The target is a bacterial short chain dehydrogenase: MQHNPPNEKGERGVIVNTASIAAYDGQIGQSAYSASKSGVIGMTLPISRELAQHGIRVMTIAPGLFDTPMFSQLPESARNSLGKMTPFPKRLGMPEEYSQLVLSIFDNVMLNGEVIRLDGAVRMPTK

The starting binder is a nanobody: QVQLVESGGGLVQAGASLRLSCAASGSIYINIQTLMGWYRQAPGKQRELVAAILLLLGWTNYADSVKGRFTISRDRAKNMVYLQMNSLKPEDTAVYYCNFQENYGGRHYSSWGQGTQVTVSS

A model of the two together, with the target as the first chain:
């Protein structure tokens, strides 16, 4: 829930971008995809510094595997197996956990120009 | 929109092998949650999941009826997904559909191919 009123206490808004963890990990054969997503990550700090004069913060979240409608059609055993791709807690992330991070970013103005992985330590395989 | 084209179906004898291919083209947006899979539908039956693969992470899942006989794989550079079907049985006779599921702009999208017929004779 991005807050953008111009009459905030010293703040006019916050931009929260979403990026893929693929931008960090890289994978053989995925270099163009990784470079594209790295651009979002790489621009987070420069854009935050440009918009600072306007009281606008910029943050990027890189989520892992989250429980979304896309996965709801899989059998339960498949969904459980998918969740185990996440080292801890060995389940899909919940939408509420993503929302909690967004709220934390909104509520803490010292979070600016940074990228946060929210992925339970999932990493792309090297091959 | 993603467009999917299946190929590789046909008529074969029980015990034979076939390899299905699915080419994805168009406006493709791939992320860590992008899922491709094969479904099949026999006459008078519901469409059922056969195999699924996460394109980036390589996680796979198989229906119990095909485990050990079928293998899903991908060529990430070509946006291709394959289903290697070994030790085919008459029960595997169905139309096989490729599916591409993607999430961008906060929306879930699901695309289906036209299907390819696989017929396994006794």
């Amino acid at each position: 829930m991005q807050h953008n009123p111009p009459n905030e206490k010293g703040e006019r808004g916050v931009i929260v971008n979403t990026a893929s963890i693929a931008a960090y990990d890289g994978q053989i054969g995925q270099s163009a995809y990784s470079a594209s997503k790295s651009g979002v990550i790489g621009m987070t700090l420069p854009i935050s510094r440009e918009l600072a004069q306007h009281g606008i913060r910029v943050m990027t979240i890189a989520p892992g595997l989250f429980d979304t409608p896309m996965f709801s059609q899989l059998p339960e055993s498949a969904r459980n197996s998918l969740g185990k791709m996440t080292p801890f807690p060995k389940r899909l992330g919940m939408p509420e956990e993503y929302s909690q991070l967004v709220l934390s970013i909104f509520d803490n103005v010292m979070l600016n120009g940074e990228v946060i992985r929210l992925d339970g330590a999932v990493r792309m395989p090297t091959k | 929109q993603v467009q999917l084209v299946e190929s590789g179906g046909g008529l074969v004898q029980a015990g034979a092998s076939l390899r299905l291919s699915c080419a994805a083209s168009g406006s493709i947006y791939i992320n860590i949650q992008t899922l491709m899979g094969w479904y099949r539908q026999a006459p008078g039956k519901q469409r059922e999941l056969v195999a699924a693969i996460l394109l980036l992470l390589g996680w796979t899942n198989y229906a119990d009826s095909v485990k050990g006989r079928f293998t899903i794989s991908r060529d990430r550079a070509k946006n291709m997904v394959y289903l290697q079907m070994n030790s085919l049985k008459p029960e595997d006779t169905a139309v096989y559909y490729c599916n591409f599921q993607e999430n961008y702009g906060g929306r879930h999208y699901s695309s289906w191919g036209q299907g390819t017929q696989v017929t396994v004779s006794s």

The site is largely hydrophobic. The binder's CDR1 lies against target loop residues Leu65, Phe66 and Phe71, CDR2 reaches from Leu74 past the helical Ala78, Ser81, Leu82 and Met85 to Met124, and CDR3 meets Met70. Numbering is sequential along each chain, with no antibody scheme.

All structures and effects on binding here are computed, not measured. Each candidate is built on the reference, the best design so far, and its mutations carry forward only if it improves on it. Mutations always refer to the binder.

## Candidate 1

Leu35Lys/Asn61Gln changes a CDR1 leucine with no steady contact and a CDR2 asparagine resting on target Ala78. The prediction is a large regression from the reference. No reliable pose emerges, so there are no new contacts to read. A charge near the hydrophobic interface may be costly, though the longer glutamine could also contribute.

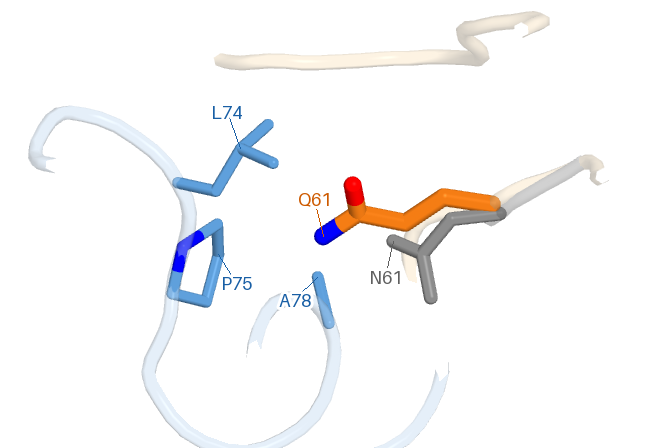
Asn61Gln laid onto the reference pose by target Leu74, Pro75 and Ala78, with the old side chain gray, the new orange and the target blue. These views use one predicted model apiece and draw its polar contacts as dashes; some don't hold up in repeat predictions, and the text doesn't count them.

## Candidate 2

In Ile30Val/Gln33Phe, the original isoleucine makes a backbone hydrogen bond to target Tyr33. The glutamine packs against target Leu65 and Phe71 and hydrogen-bonds to the Phe66 backbone. Predicted affinity falls far below the reference, and the binder's placement becomes uncertain. Valine keeps its backbone groups, whereas phenylalanine adds bulk and cannot replace the glutamine's bond, making it the likelier cause.

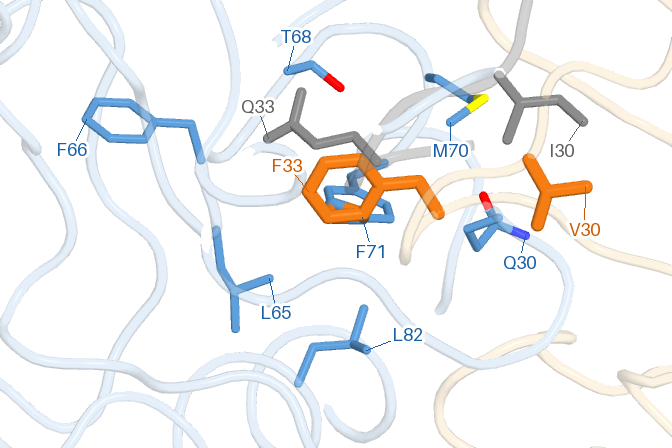
Gln33Phe and Ile30Val with target Gln30, Leu65, Phe66 and Phe71.

## Candidate 3

Leu35Thr/Leu57Ile/Asn61Pro/Gln101Leu touches all three CDRs. Leu35 has no steady partner, Leu57 lies against target Leu65, Met85, Val122 and Met124, Asn61 against Ala78, and Gln101 against Met70. The binder is predicted to hold more loosely than the reference.

The pose shifts. Ile57 keeps only target Met85 and adds Pro125, Pro61 meets Leu74, and Thr35 and Leu101 touch Met70. Binder Trp59 loses its hydrogen bond to target Ser81. Isoleucine's earlier branching and proline's rigidity may both disturb the fit of CDR2.

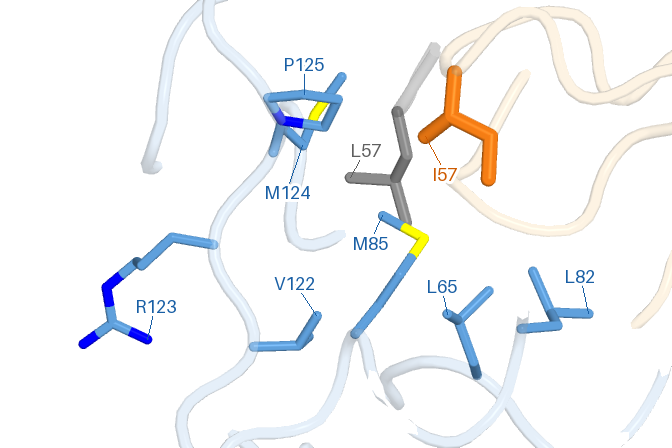
Leu57Ile among target Leu65, Met85, Val122, Met124 and Pro125.

## Candidate 4

Ile30Lys/Asn103Glu replaces the isoleucine whose backbone bonds to target Tyr33 and a CDR3 asparagine that only grazes target Thr68 and Met70. Judged against the reference, the predicted hold is firmer, and this becomes the new reference.

Lys30 keeps the backbone bond and adds packing on target Tyr33. Glu103 hydrogen-bonds to target Thr68 and packs against it and Met70, while framework Tyr39 gains a bond to target Gln73. A carboxylate is a good partner for threonine's hydroxyl, which may explain the gain, though neither mutation is tested alone.

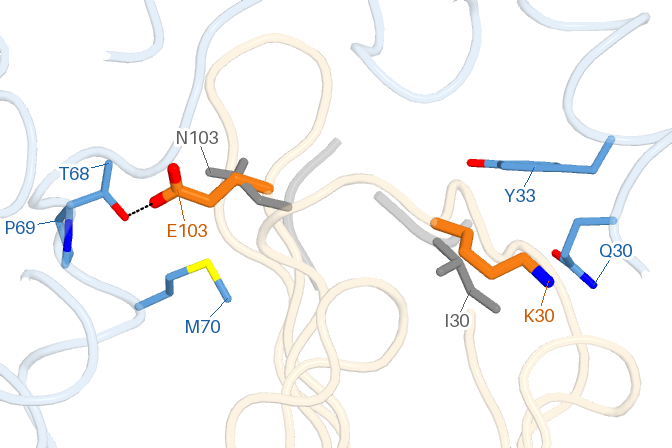
Asn103Glu and Ile30Lys with target Tyr33, Thr68 and Met70.

## Candidate 5

Next is Tyr29Pro/Lys30Leu/Leu57Lys/Trp59Tyr. Tyr29 brushes target Thr18 and Lys37, and Lys30 sits on Tyr33. Leu57 contacts target Leu65, Met85 and Met124, while Trp59 spans Leu74, Ala78, Leu82 and Met85 and bonds to Ser81. The model shows a large regression from the reference, with no trustworthy pose. Putting a charge among nonpolar side chains and shrinking the broad tryptophan ring are both plausible causes.

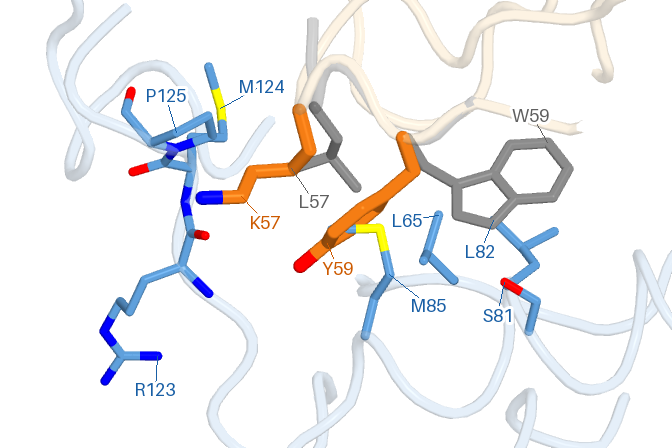
Trp59Tyr and Leu57Lys laid onto the reference pose by target Leu65, Ser81, Leu82 and Met85.

## Candidate 6

Asn31Ile/Ala52Leu enlarges the nonpolar surface at two positions, in CDR1 and CDR2, that have no steady contact. Predicted affinity roughly matches the reference. Ile31 just reaches target Ser20 and Leu52 just reaches Leu74, probably burying too little to matter.

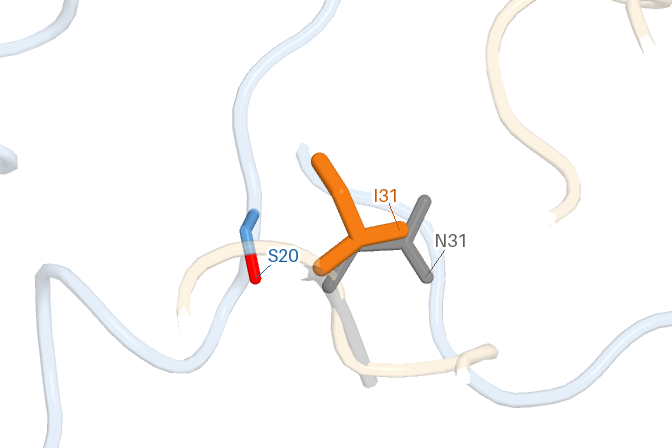
Asn31Ile beside target Ser20.

## Candidate 7

Lys30Leu/Gln33Asn/Asn61Ile/Glu103Asp alters the residues bonded to target Tyr33, Phe66 and Thr68, along with Asn61 on target Ala78. The modelled binder holds more loosely than the reference.

Asp103 still bonds to target Thr68, and Ile61 packs on Leu74, Ala78 and Leu82. However, Leu30 loses the bond to target Tyr33, and Asn33 loses both Leu65 and the Phe66 bond. Asparagine has glutamine's amide but is one carbon shorter, so reach may be the problem.

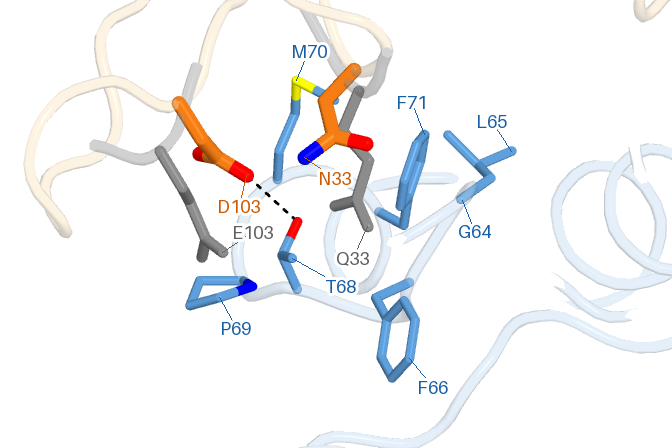
Gln33Asn and Glu103Asp with target Leu65, Phe66, Thr68 and Met70.

## Candidate 8

Asn31Ile/Glu102Gln changes the uncontacted Asn31 and a CDR3 glutamate that skims target Met70. Against the reference, the predicted hold is neither firmer nor looser. Ile31 again grazes target Ser20, and Gln102 still skims Met70, suggesting that the charge at 102 matters little.

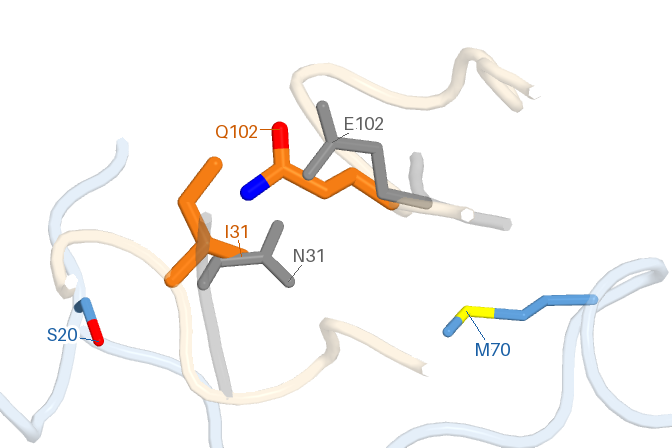
Asn31Ile and Glu102Gln with target Ser20 and Met70.

## Candidate 9

Tyr104Leu/His108Tyr stays within CDR3, where Tyr104 has no steady partner and His108 rests on target Met70. The computed result is a regression from the reference. Leu104 finds no partner either. Tyr108 spreads over target Thr68, Pro69 and Met70, while binder Glu103 loses its Thr68 bond and its packing. The pair may rearrange the loop, trading away a useful polar contact.

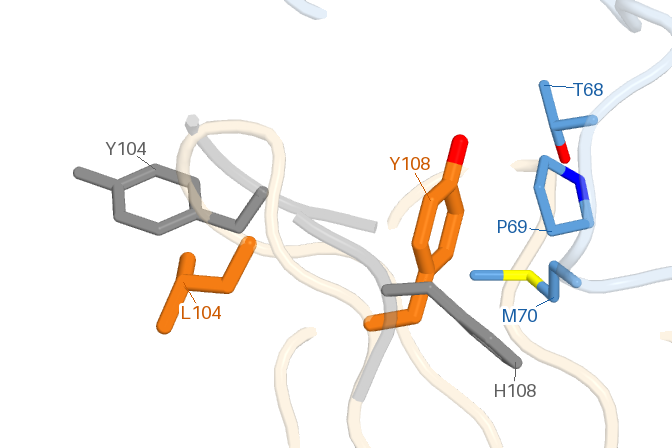
His108Tyr and Tyr104Leu with target Thr68, Pro69 and Met70.

## Candidate 10

Glu102Gln/Glu103Asp neutralizes the residue skimming target Met70 and shortens the one bonded to Thr68. Predicted affinity stays level with the reference. Gln102 remains peripheral, and Asp103 keeps both the bond and the packing. Either acid seems to serve, which points away from Glu103Asp as the cause of candidate 7's decline.

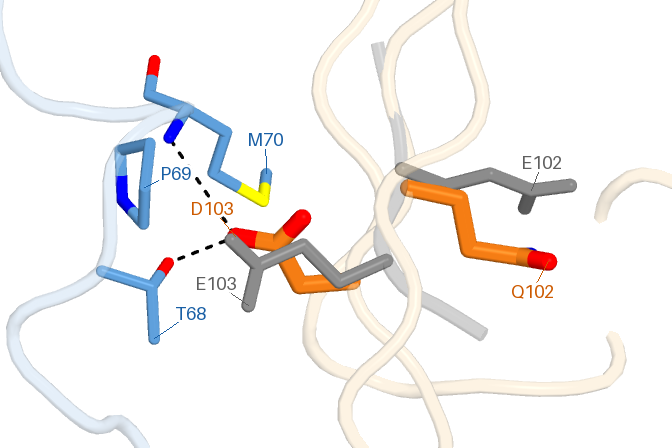
Glu103Asp and Glu102Gln with target Thr68, Pro69 and Met70.

## Candidate 11

Leu35Asp/Trp59Ile replaces a leucine that now touches target Phe71 and the tryptophan covering the target surface from Leu74 to Met85. The binder is expected to hold far more loosely than the reference, and it finds no convincing pose. Isoleucine offers neither the ring's area nor a donor for target Ser81, and aspartate brings a charge beside Phe71. Either could be enough.

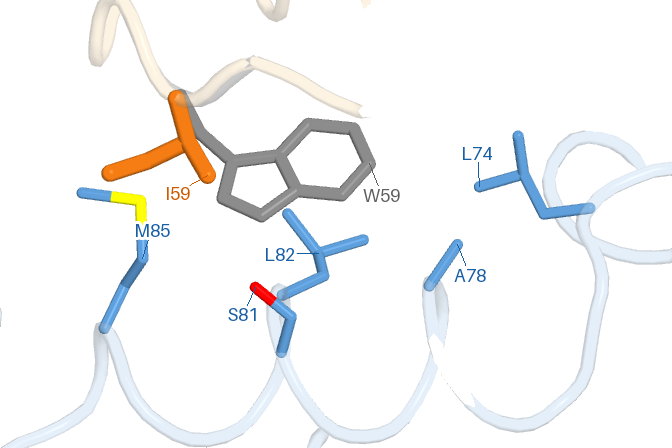
Trp59Ile laid onto the reference pose by target Leu74, Ala78, Ser81, Leu82 and Met85.

## Candidate 12

Tyr29Arg/Ala52Asp/Asn99Asp/Glu102Gln changes residues with little contact. Tyr29 brushes target Thr18 and Lys37, Ala52 has no steady partner, Asn99 grazes Gln73, and Glu102 grazes Met70. The predicted hold is far looser than the reference's, with no dependable pose. The old contacts do not explain this. Glu102Gln is tolerated elsewhere, so the three new charges are suspects, perhaps because they are partly buried.

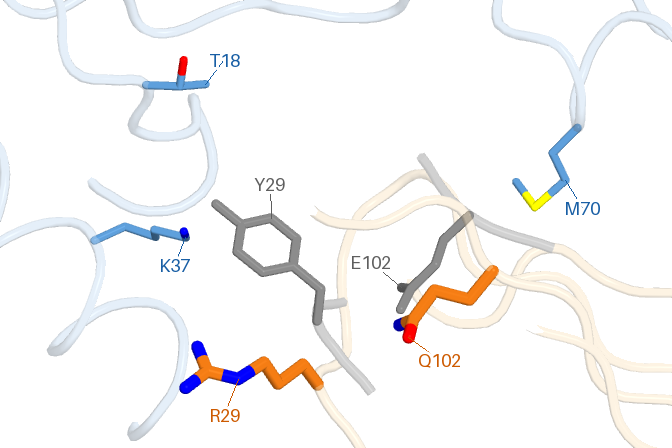
Tyr29Arg and Glu102Gln with target Thr18, Lys37 and Met70.

## Candidate 13

In Lys30Ile/Gln101Glu/Glu102Gln/His108Tyr, the lysine sits on target Tyr33, Gln101 and Glu102 lightly touch Met70 (Gln101 also Gln73), and His108 packs on Met70. The prediction is essentially no change from the reference.

Ile30 keeps the backbone bond, Glu101 and Gln102 stay marginal, and Tyr108 again covers target Thr68, Pro69 and Met70. This time binder Glu103 keeps its contacts, so Tyr108 need not displace it. Lys30 also looks dispensable, hinting that Glu103 matters more in candidate 4.

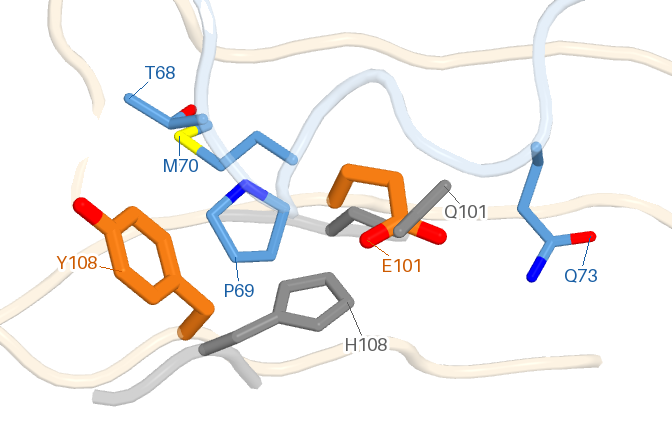
His108Tyr and Gln101Glu with target Thr68, Pro69, Met70 and Gln73.

## Candidate 14

Ile32Phe/Gln33Ala changes CDR1 neighbours. Ile32 packs on target Ile21, Gly64 and Leu65, and Gln33 on Leu65, Met70 and Phe71 while bonding to Phe66. Predicted affinity decreases relative to the reference. Phe32 keeps its partners and adds target Met124, but Ala33 retains only faint contacts and no bond. Losing the glutamine probably outweighs the extra packing.

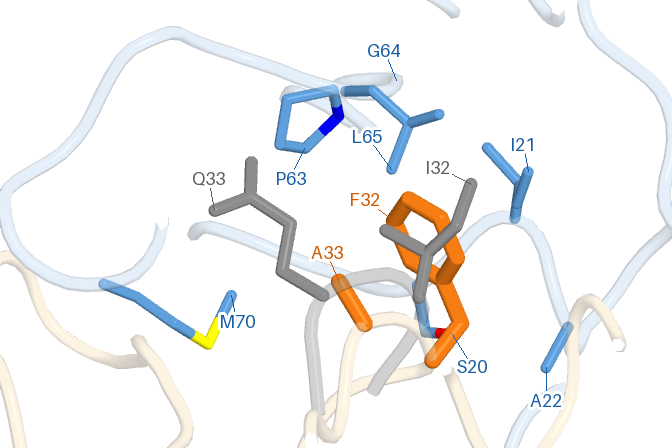
Ile32Phe and Gln33Ala with target Ile21, Gly64, Leu65 and Met70.

## Candidate 15

Tyr29Ser/Asn31Ile/Glu102Gln/Tyr104Leu works at the margins. Tyr29 brushes target Thr18 and Lys37, Glu102 skims Met70, and Asn31 and Tyr104 lack steady partners. The binder is predicted to hold more tightly than the reference, and it takes its place.

Ser29 makes no steady contact and Gln102 stays marginal, but Leu104 now packs on target Thr18, Ala19, Ser20 and Pro63. Ile31 settles on target Ser20, to which binder Ile32 gains a backbone bond. Asn31Ile/Glu102Gln changes little by itself, and Leu104 finds no partner in candidate 9, so the gain probably depends on the combination. Removing the bulky Tyr29 may make room near target Thr18.

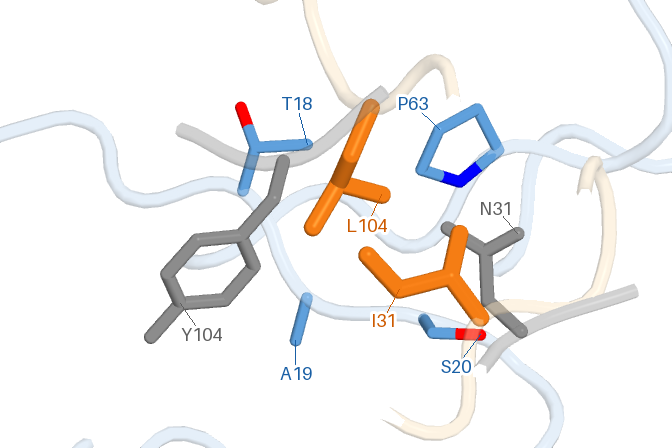
Tyr104Leu and Asn31Ile with target Thr18, Ala19, Ser20 and Pro63, the old binder laid onto the new pose.

## The final design

Candidate 15 is the best overall, carrying Tyr29Ser/Ile30Lys/Asn31Ile/Glu102Gln/Asn103Glu/Tyr104Leu. It is predicted to bind far better than the start, with moderate confidence in the modelled interface.

Its sequence is: QVQLVESGGGLVQAGASLRLSCAASGSISKIIQTLMGWYRQAPGKQRELVAAILLLLGWTNYADSVKGRFTISRDRAKNMVYLQMNSLKPEDTAVYYCNFQQELGGRHYSSWGQGTQVTVSS

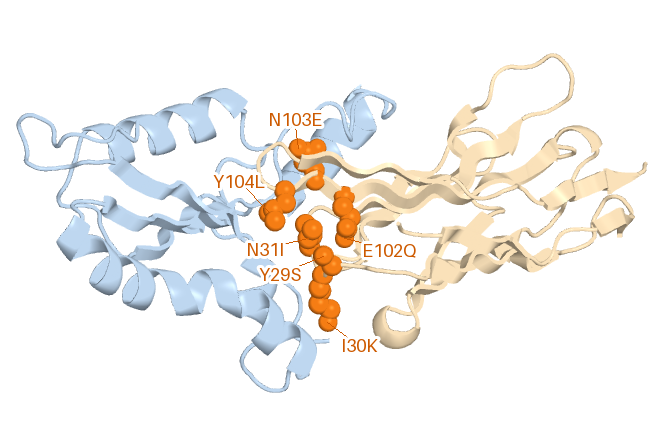
The final complex, with the target pale blue, the binder pale orange and side chains that differ from the start as orange spheres.

## What this target wants

The predictions favor a hydrophobic CDR2, with Leu54, Leu56 and Leu57 against target Leu65, Leu82, Met85 and Met124, and Trp59 covering the helix while bonding to Ser81. In CDR1 they favor a nonpolar residue at 32 and glutamine at 33, which reaches the target's Phe66 backbone. Every candidate that replaces Gln33, Leu57 or Trp59 fares worse, although always alongside other mutations.

Around this core, the predictions favor an acid at binder position 103 facing target Thr68, and Ile31 and Leu104 against the target's Thr18 to Ser20 stretch, together with a small residue at 29. Binder positions 30 and 102 appear more forgiving. The changes to avoid are shortening Gln33, shrinking Trp59, and adding charge at 35, 52 or 57, close to the target's nonpolar surface.